# Mutating a minibinder against SdhE, round by round

The target is the FAD assembly factor SdhE from Hyphomicrobiales.

Target sequence: MTGTTHTSADLDTRRRRIMFRAWHRGMREMDLVFGGFCDAMIRDLNDVELDELETLMAENDQDLFKWIMGERPVPAEHDTAIYRRILAHRDQMTF

Starting binder sequence: PDKSMLFLMMYVVVNKLKARGPNSSFYKEAKRIFEDAWINVKNYTYDELERVLREIRRIRRRQLQ

This is the structural model for those sequences.
């Protein structure tokens, strides 16, 4: 039964849009990072956290990748608890 | 084949090594190998980066023994 666990079918419109964008970024590794994070966490995020997530996800994937890989420091406007939780989720990924 | 995917895979393993032993020779060696490949990526073919990933995974396996 998919509608009672972690499917997007039970999410509000805002969360469904975020889930779709997270999994359809066009860069496979960024799909996995953002999509995987959202699969695990999106139901538990409050409105402020969703604002921060949407703001971060508006950045292009090349910049996001360089920040997530530690090549460049994340800009101050994105240095948020949500960003740090995404990095924590990245560190638990398996391949 | 995507070199950036290989780097994400490597980085995840390096961070696991760090979490278990941030001062360990396992972490320090894997970090050095990763950073050399990252900085000098245009000197590596995809197949060479796959070998780098395998070496980092081998270091992780030794850490866990």
């Amino acid at each position: 039964m998919t509608g009672t666990t972690h499917t997007s079918a039970d999410l509000d419109t805002r969360r469904r849009r975020i889930m779709f964008r997270a999994w359809h970024r066009g860069m496979r590794e960024m799909d996995l990072v953002f999509g995987g994070f959202c699969d695990a966490m999106i139901r538990d995020l409050n409105d402020v956290e969703l604002d921060e997530l949407e703001t971060l996800m508006a950045e292009n994937d090349q910049d996001l990748f360089k920040w997530i890989m530690g090549e460049r420091p994340v800009p101050a406007e994105h240095d948020t608890a949500i960003y740090r939780r995404i990095l924590a989720h990245r560190d638990q990924m398996t391949f | 084949p995507d070199k950036s995917m290989l780097f994400l895979m490597m980085y995840v393993v390096v961070n696991k090594l760090k979490a278990r032993g941030p001062n360990s020779s396992f972490y320090k060696e894997a970090k050095r190998i990763f950073e050399d490949a990252w900085i000098n990526v245009k000197n590596y073919t995809y197949d060479e980066l796959e070998r780098v990933l395998r070496e980092i995974r081998r270091i992780r396996r030794r850490q866990l023994q």

All structures and outcomes here come from computer prediction, and none has been measured in an experiment.

## 1. N15Y and F34V

The starting binder is the first reference. Its N15, in helix 1, hydrogen-bonds to target D91, and its F34, in helix 2, rests against target M69. With both mutated, predicted affinity decreases. The variant has no reliable placement on the target, so losing a polar contact and shrinking a hydrophobic one are only possible explanations.

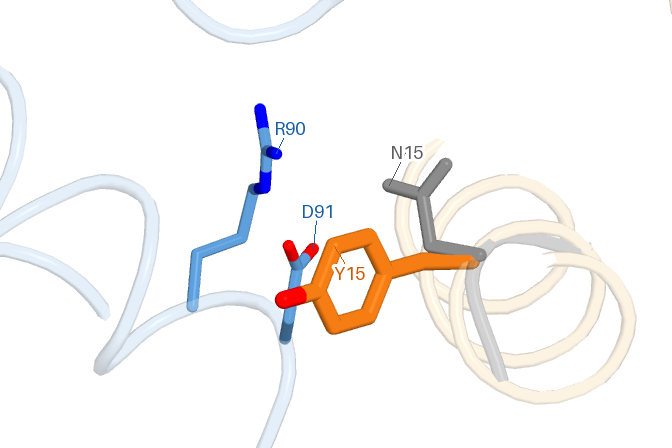
N15Y is overlaid on the reference pose near target R90 and D91, with the old side chain gray, the new one orange and target residues blue. In every panel, a dashed line is a polar contact in that particular model; the text goes by what most predictions agree on, which may be fewer bonds.

## 2. M9R and W38F

Binder M9, in helix 1, touches target F95, while W38, in helix 2, lies against target F65, M69 and E71. The pair of mutations is disfavored by the calculation. No dependable complex emerges; the cost could come from a charge beside a phenyl ring, from the smaller aromatic at position 38, or from both.

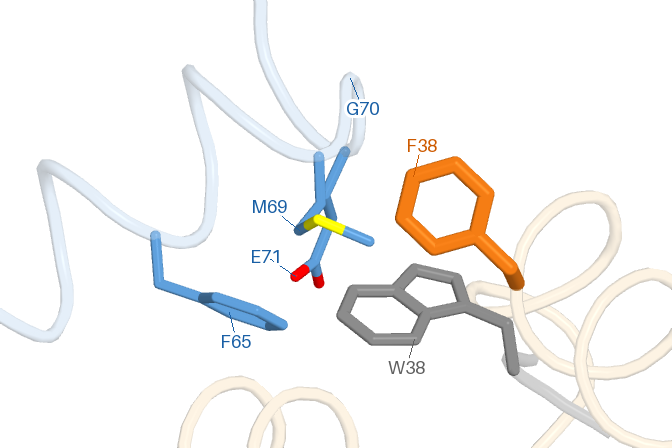
W38F is shown with target F65, M69, G70 and E71.

## 3. F7T

F7, in binder helix 1, only grazes target M69. Threonine here makes a poorer predicted binder, with an uncertain binding mode. So slight a contact hardly explains the result, but threonine is β-branched and a weak helix former, so it may unsettle the helix.

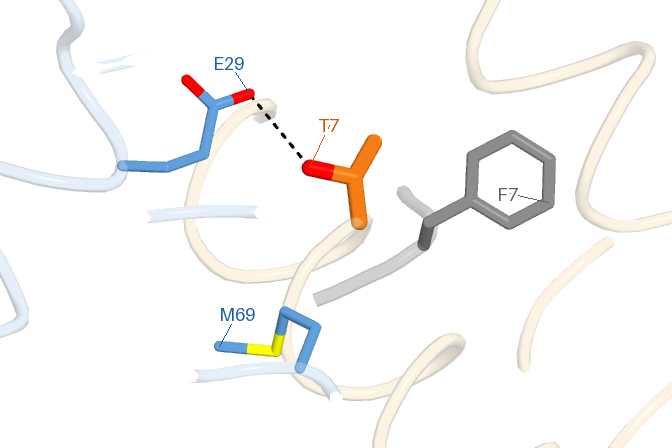
F7T is shown with target E29 and M69.

## 4. Y11L and N15K

Binder Y11 lies against target M69 and R90, and N15, one helical turn along, hydrogen-bonds to target D91. The modelled interaction gets weaker with these two mutations. Lysine could in principle pair with aspartate, but the new contacts cannot be read reliably, and neither change can be blamed alone.

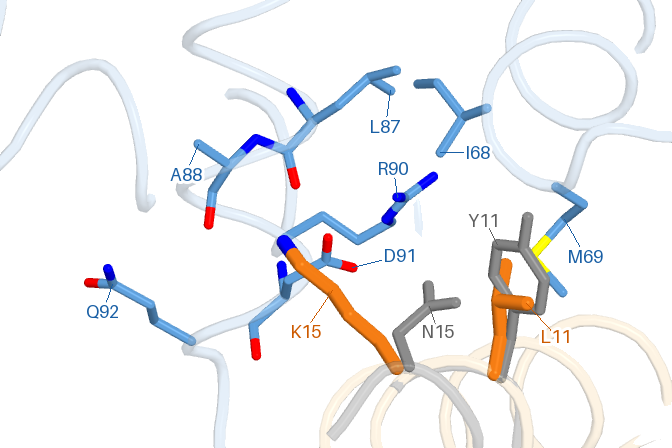
Y11L and N15K are overlaid on the reference pose near target M69, R90 and D91.

## 5. Y11V and N15R

Valine now replaces the tyrosine beside target M69 and R90, and arginine replaces the asparagine bonded to target D91. This combination is predicted to be deleterious, and the starting binder remains the reference. The geometry is again uncertain. Valine's short reach and low helix propensity could contribute, as could the arginine.

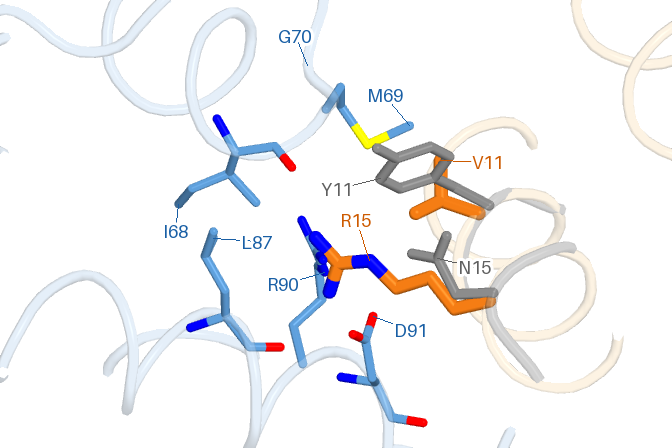
Y11V and N15R are overlaid on the reference pose near target M69, R90 and D91.

## 6. D2S and Y11L

D2, in the binder's N-terminal loop, holds its negative charge near that of target E29. Binder Y11 contacts target M69 and R90. Predicted affinity increases greatly, and both mutations enter the reference.

Binder S2 now hydrogen-bonds to target E29, which also gains a bond from the backbone of binder M5 and loses one from binder S4. L11 keeps the tyrosine's partners. Exchanging repulsion for a hydrogen bond is a plausible source of the gain, especially as Y11L also appears in the disfavored pair of round 4, but neither mutation is tested alone.

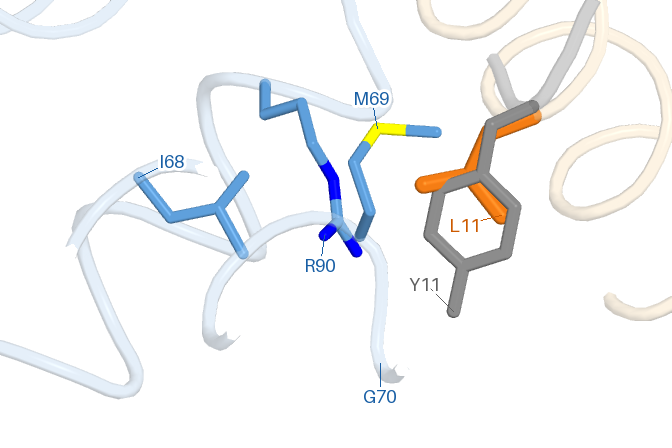
Y11L is shown with target I68, M69, G70 and R90.

## 7. S4A and K16R

In binder helix 1, S4 sits against target E29 and F65, and K16 hydrogen-bonds to the backbone of target M93. The double mutant is a poorer predicted binder.

A4 keeps the same neighbors, and R16 bonds to the backbones of target D91 and M93. Binder L8 gains contact with target V33, while binder M5 loses target R28. These mixed changes do not clearly explain the outcome, but they show that an added hydrogen bond guarantees no gain.

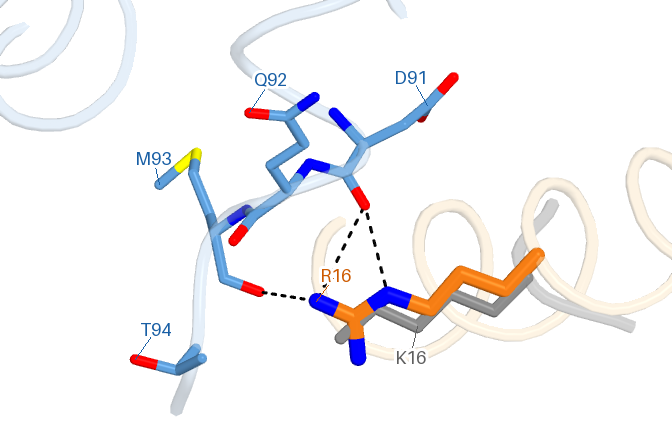
K16R is shown with target D91, Q92, M93 and T94.

## 8. M5L and L8V

Binder M5 lies along target R28, E29 and L32, and binder L8 meets target E29, R90 and F95. Mutating both makes the modelled interaction much weaker, with no trustworthy arrangement of the complex. Both replacements are hydrophobic but shorter, which suggests that reach and shape matter at one or both of these helix 1 positions.

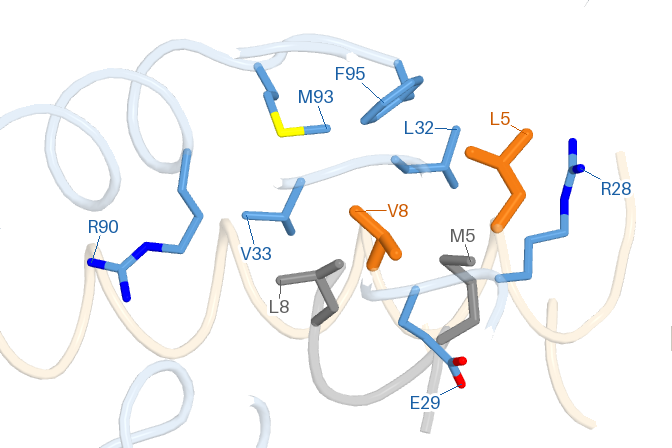
M5L and L8V are shown with target residues including R28, E29, L32, R90 and F95.

## 9. S4M and F7V

Binder S4 is tucked against target E29 and F65, while binder F7 just brushes target M69. The calculation strongly disfavors the pair and cannot place it with confidence. Methionine may crowd the serine's site, and valine repeats the β-branching of threonine in round 3.

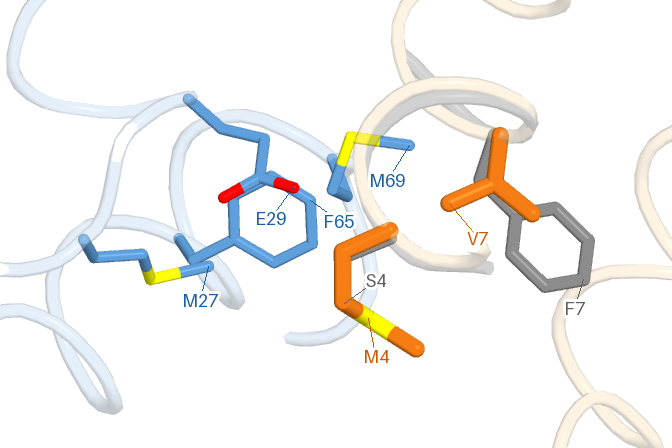
S4M and F7V are shown with target M27, E29, F65 and M69.

## 10. L8R and R57K

Binder L8 contacts target E29, R90 and F95, whereas R57, in binder helix 3, scarcely reaches target F95. Predicted affinity decreases sharply, and the binding mode is unresolved. L8R is the likelier cause, since it puts a charge in a largely nonpolar contact near target R90, while R57K is conservative and peripheral.

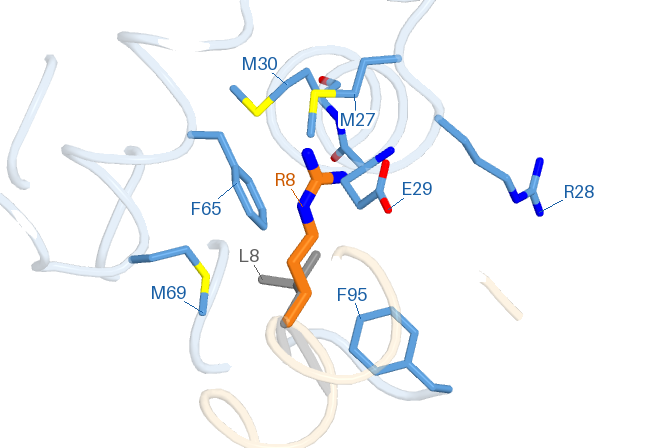
L8R is overlaid on the reference pose near target residues including E29, F65, M69 and F95.

## 11. I39K

I39, in binder helix 2, has no consistent contact with the target. Lysine here is predicted to be beneficial and is carried into the reference. K39 makes no lasting contact either, so the interface offers no explanation. Lysine may suit the helix or a solvent-facing site better than isoleucine does.

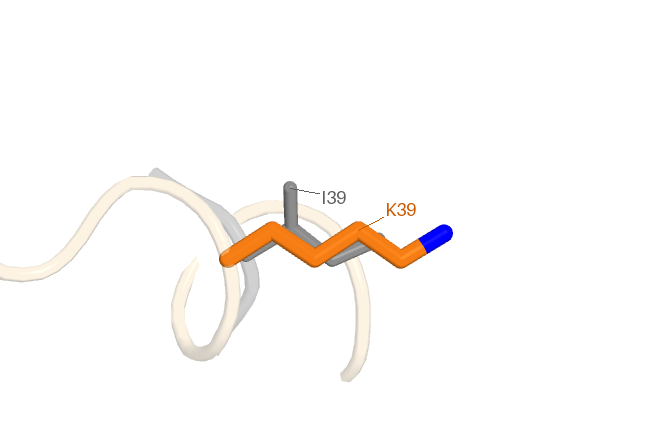
I39K is shown with no target residue close enough to draw.

## 12. M9Y

Binder M9 lays its flexible side chain against target F95. With tyrosine in its place, the design is a much poorer predicted binder. Y9 still touches target F95, but binder L11 loses target R90, and binder S4 trades packing against target E29 for a hydrogen bond to it. The rigid ring may shift how helix 1 sits.

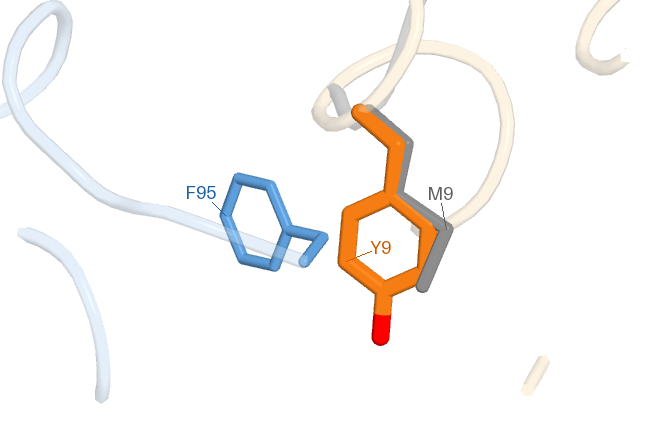
M9Y is shown with target F95.

## 13. M9F

The same methionine beside target F95 now becomes phenylalanine. The modelled interaction gets weaker, though by less than with tyrosine. F9 keeps the contact, but binder L8 loses target F95 and binder L11 again loses target R90. Both rings seem to disturb neighboring contacts, and tyrosine's hydroxyl may add a further cost.

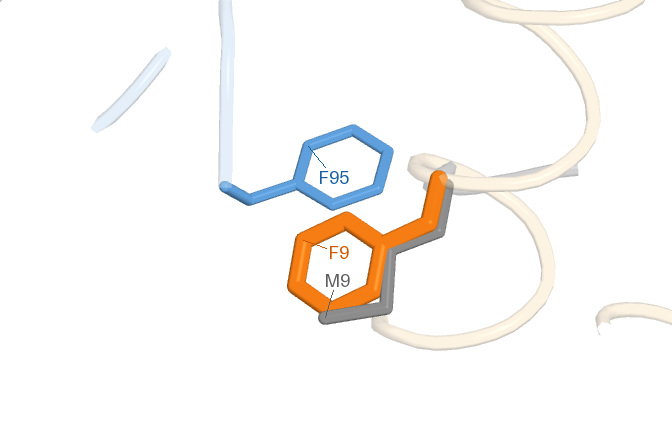
M9F is shown with target F95.

## 14. M5R and R57F

Binder M5 contacts target R28, E29 and L32, with a backbone hydrogen bond to that glutamate; binder R57 skims target F95. These mutations are predicted to be strongly deleterious.

R5 keeps both interactions with target E29 but loses the other two partners. F57 has no persistent contact, and binder L8 parts from target F95. Losing methionine's nonpolar fit is a reasonable explanation, although R57F may contribute.

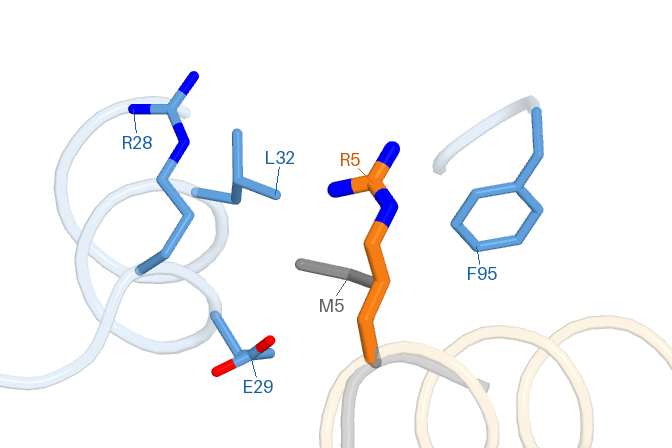
M5R is shown with target R28, E29, L32 and F95.

## 15. F7Y and L8V

Binder F7 has only a glancing contact with target M69, while its neighbor L8 sits among target E29, R90 and F95. A large decrease in predicted affinity follows, leaving no reliable contacts to inspect. L8V is shared with round 8, which casts suspicion on the shorter, β-branched residue without isolating it.

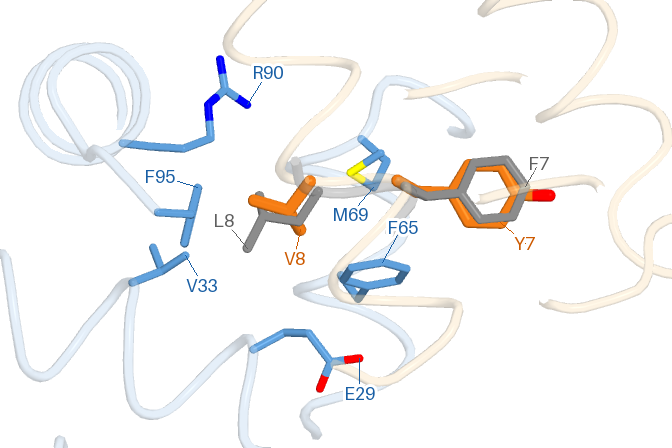
F7Y and L8V are shown with target residues including E29, M69, R90 and F95.

## 16. F7M and N15R

Methionine replaces binder F7 at the edge of target M69, and arginine replaces binder N15, the hydrogen-bond partner of target D91. The pair is favored by the calculation and joins the reference.

R15 forms a salt bridge with target D91 and lies against both it and target R90, despite the latter's like charge. Binder K16 gains contact with target Q92, while M7 still only grazes target M69. The salt bridge is a plausible reason, but F7M may share the credit. N15R also occurs in the disfavored pair of round 5, so the accompanying mutation or the background seems to matter.

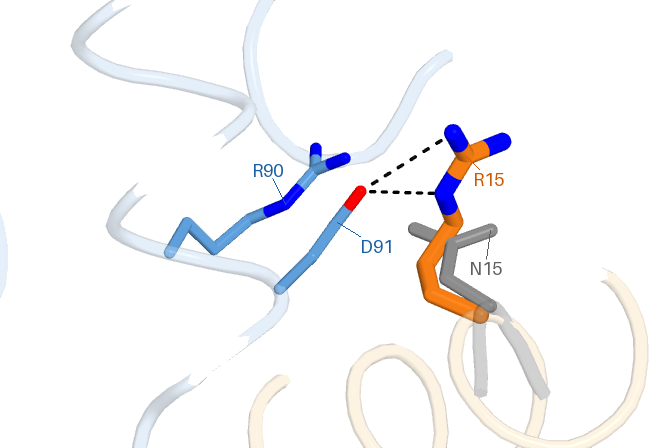
N15R is shown with target R90 and D91.

## 17. V12I and R57L

V12, in binder helix 1, nestles against target R90 and F95, and binder R57 lightly touches that same phenylalanine. The modelled interaction becomes much weaker. The binder adopts a different pose, in which I12 just brushes target E29 and L57 has no regular partner. Isoleucine's extra carbon may overfill a snug site, though the loss of arginine could also matter.

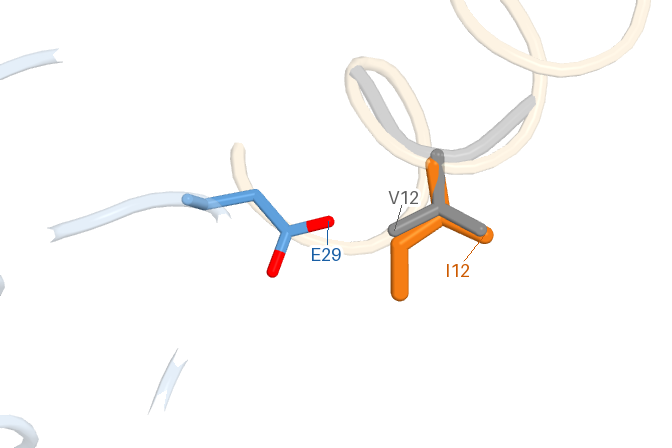
V12I is shown near target E29, with the reference binder overlaid on the new pose.

## 18. L8R and W38E

In the reference, binder L8 touches target E29, M69, R90 and F95, and binder W38 covers target F65, M69 and E71. The variant is heavily disfavored by the calculation and has no well-defined placement. Both mutations put charges into hydrophobic contacts, and glutamate at 38 may also repel target E71.

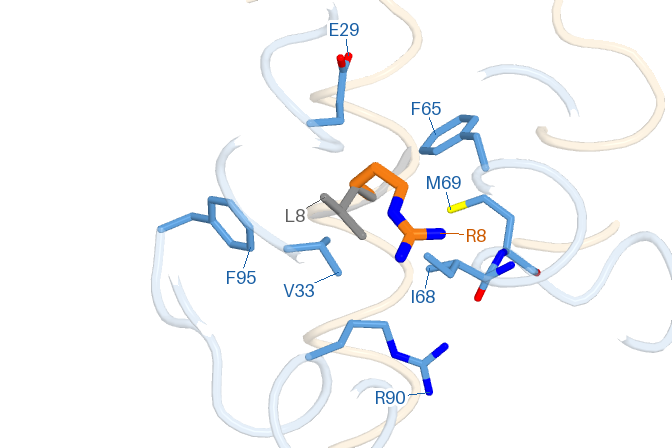
L8R is overlaid on the reference pose near target residues including E29, M69, R90 and F95.

## The final design and what the predictions favor

The best predicted binder is the reference from round 16. It carries D2S, F7M, Y11L, N15R and I39K, and its confidently modelled interaction is much stronger than that of the starting design.

Final binder sequence: PSKSMLMLMMLVVVRKLKARGPNSSFYKEAKRIFEDAWKNVKNYTYDELERVLREIRRIRRRQLQ

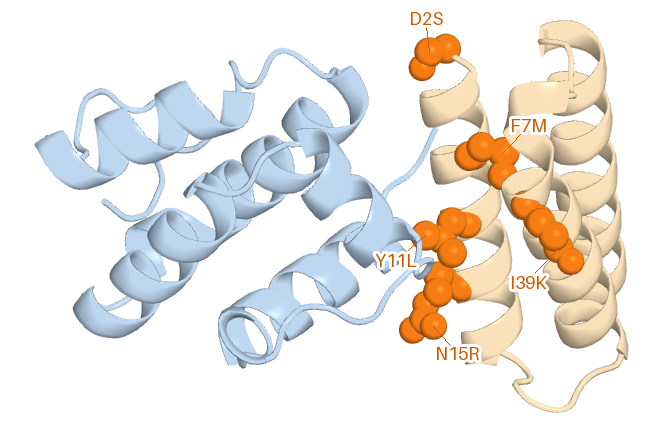
The final complex is shown with the target pale blue, the binder pale orange and the side chains that differ from the start as orange spheres.

The predictions favor a closely fitted, aliphatic face on binder helix 1. M5 reaches target R28, E29 and L32, while L8, M9, L11 and V12 together cover target M69, R90 and F95. From helix 2, F34 adds an aromatic contact with target M69, and W38 spans target F65, M69 and E71.

At the ends of this face, the predictions favor complementary polar groups: a small neutral hydrogen-bond donor at binder position 2 for target E29, arginine at 15 for target D91, and lysine at 16 for the backbone of target M93. Serine stays at binder position 4, methionine is accommodated at 7, and lysine is preferred to isoleucine at 39, outside the interface.

Single mutations argue against aromatic rings at binder position 9 and threonine at 7. Paired mutations, with less certainty about the cause, argue against charges at 5, 8, 9 and 38, shorter side chains at 5 and 8, smaller ones at 34 and 38, and added bulk at 4 and 12.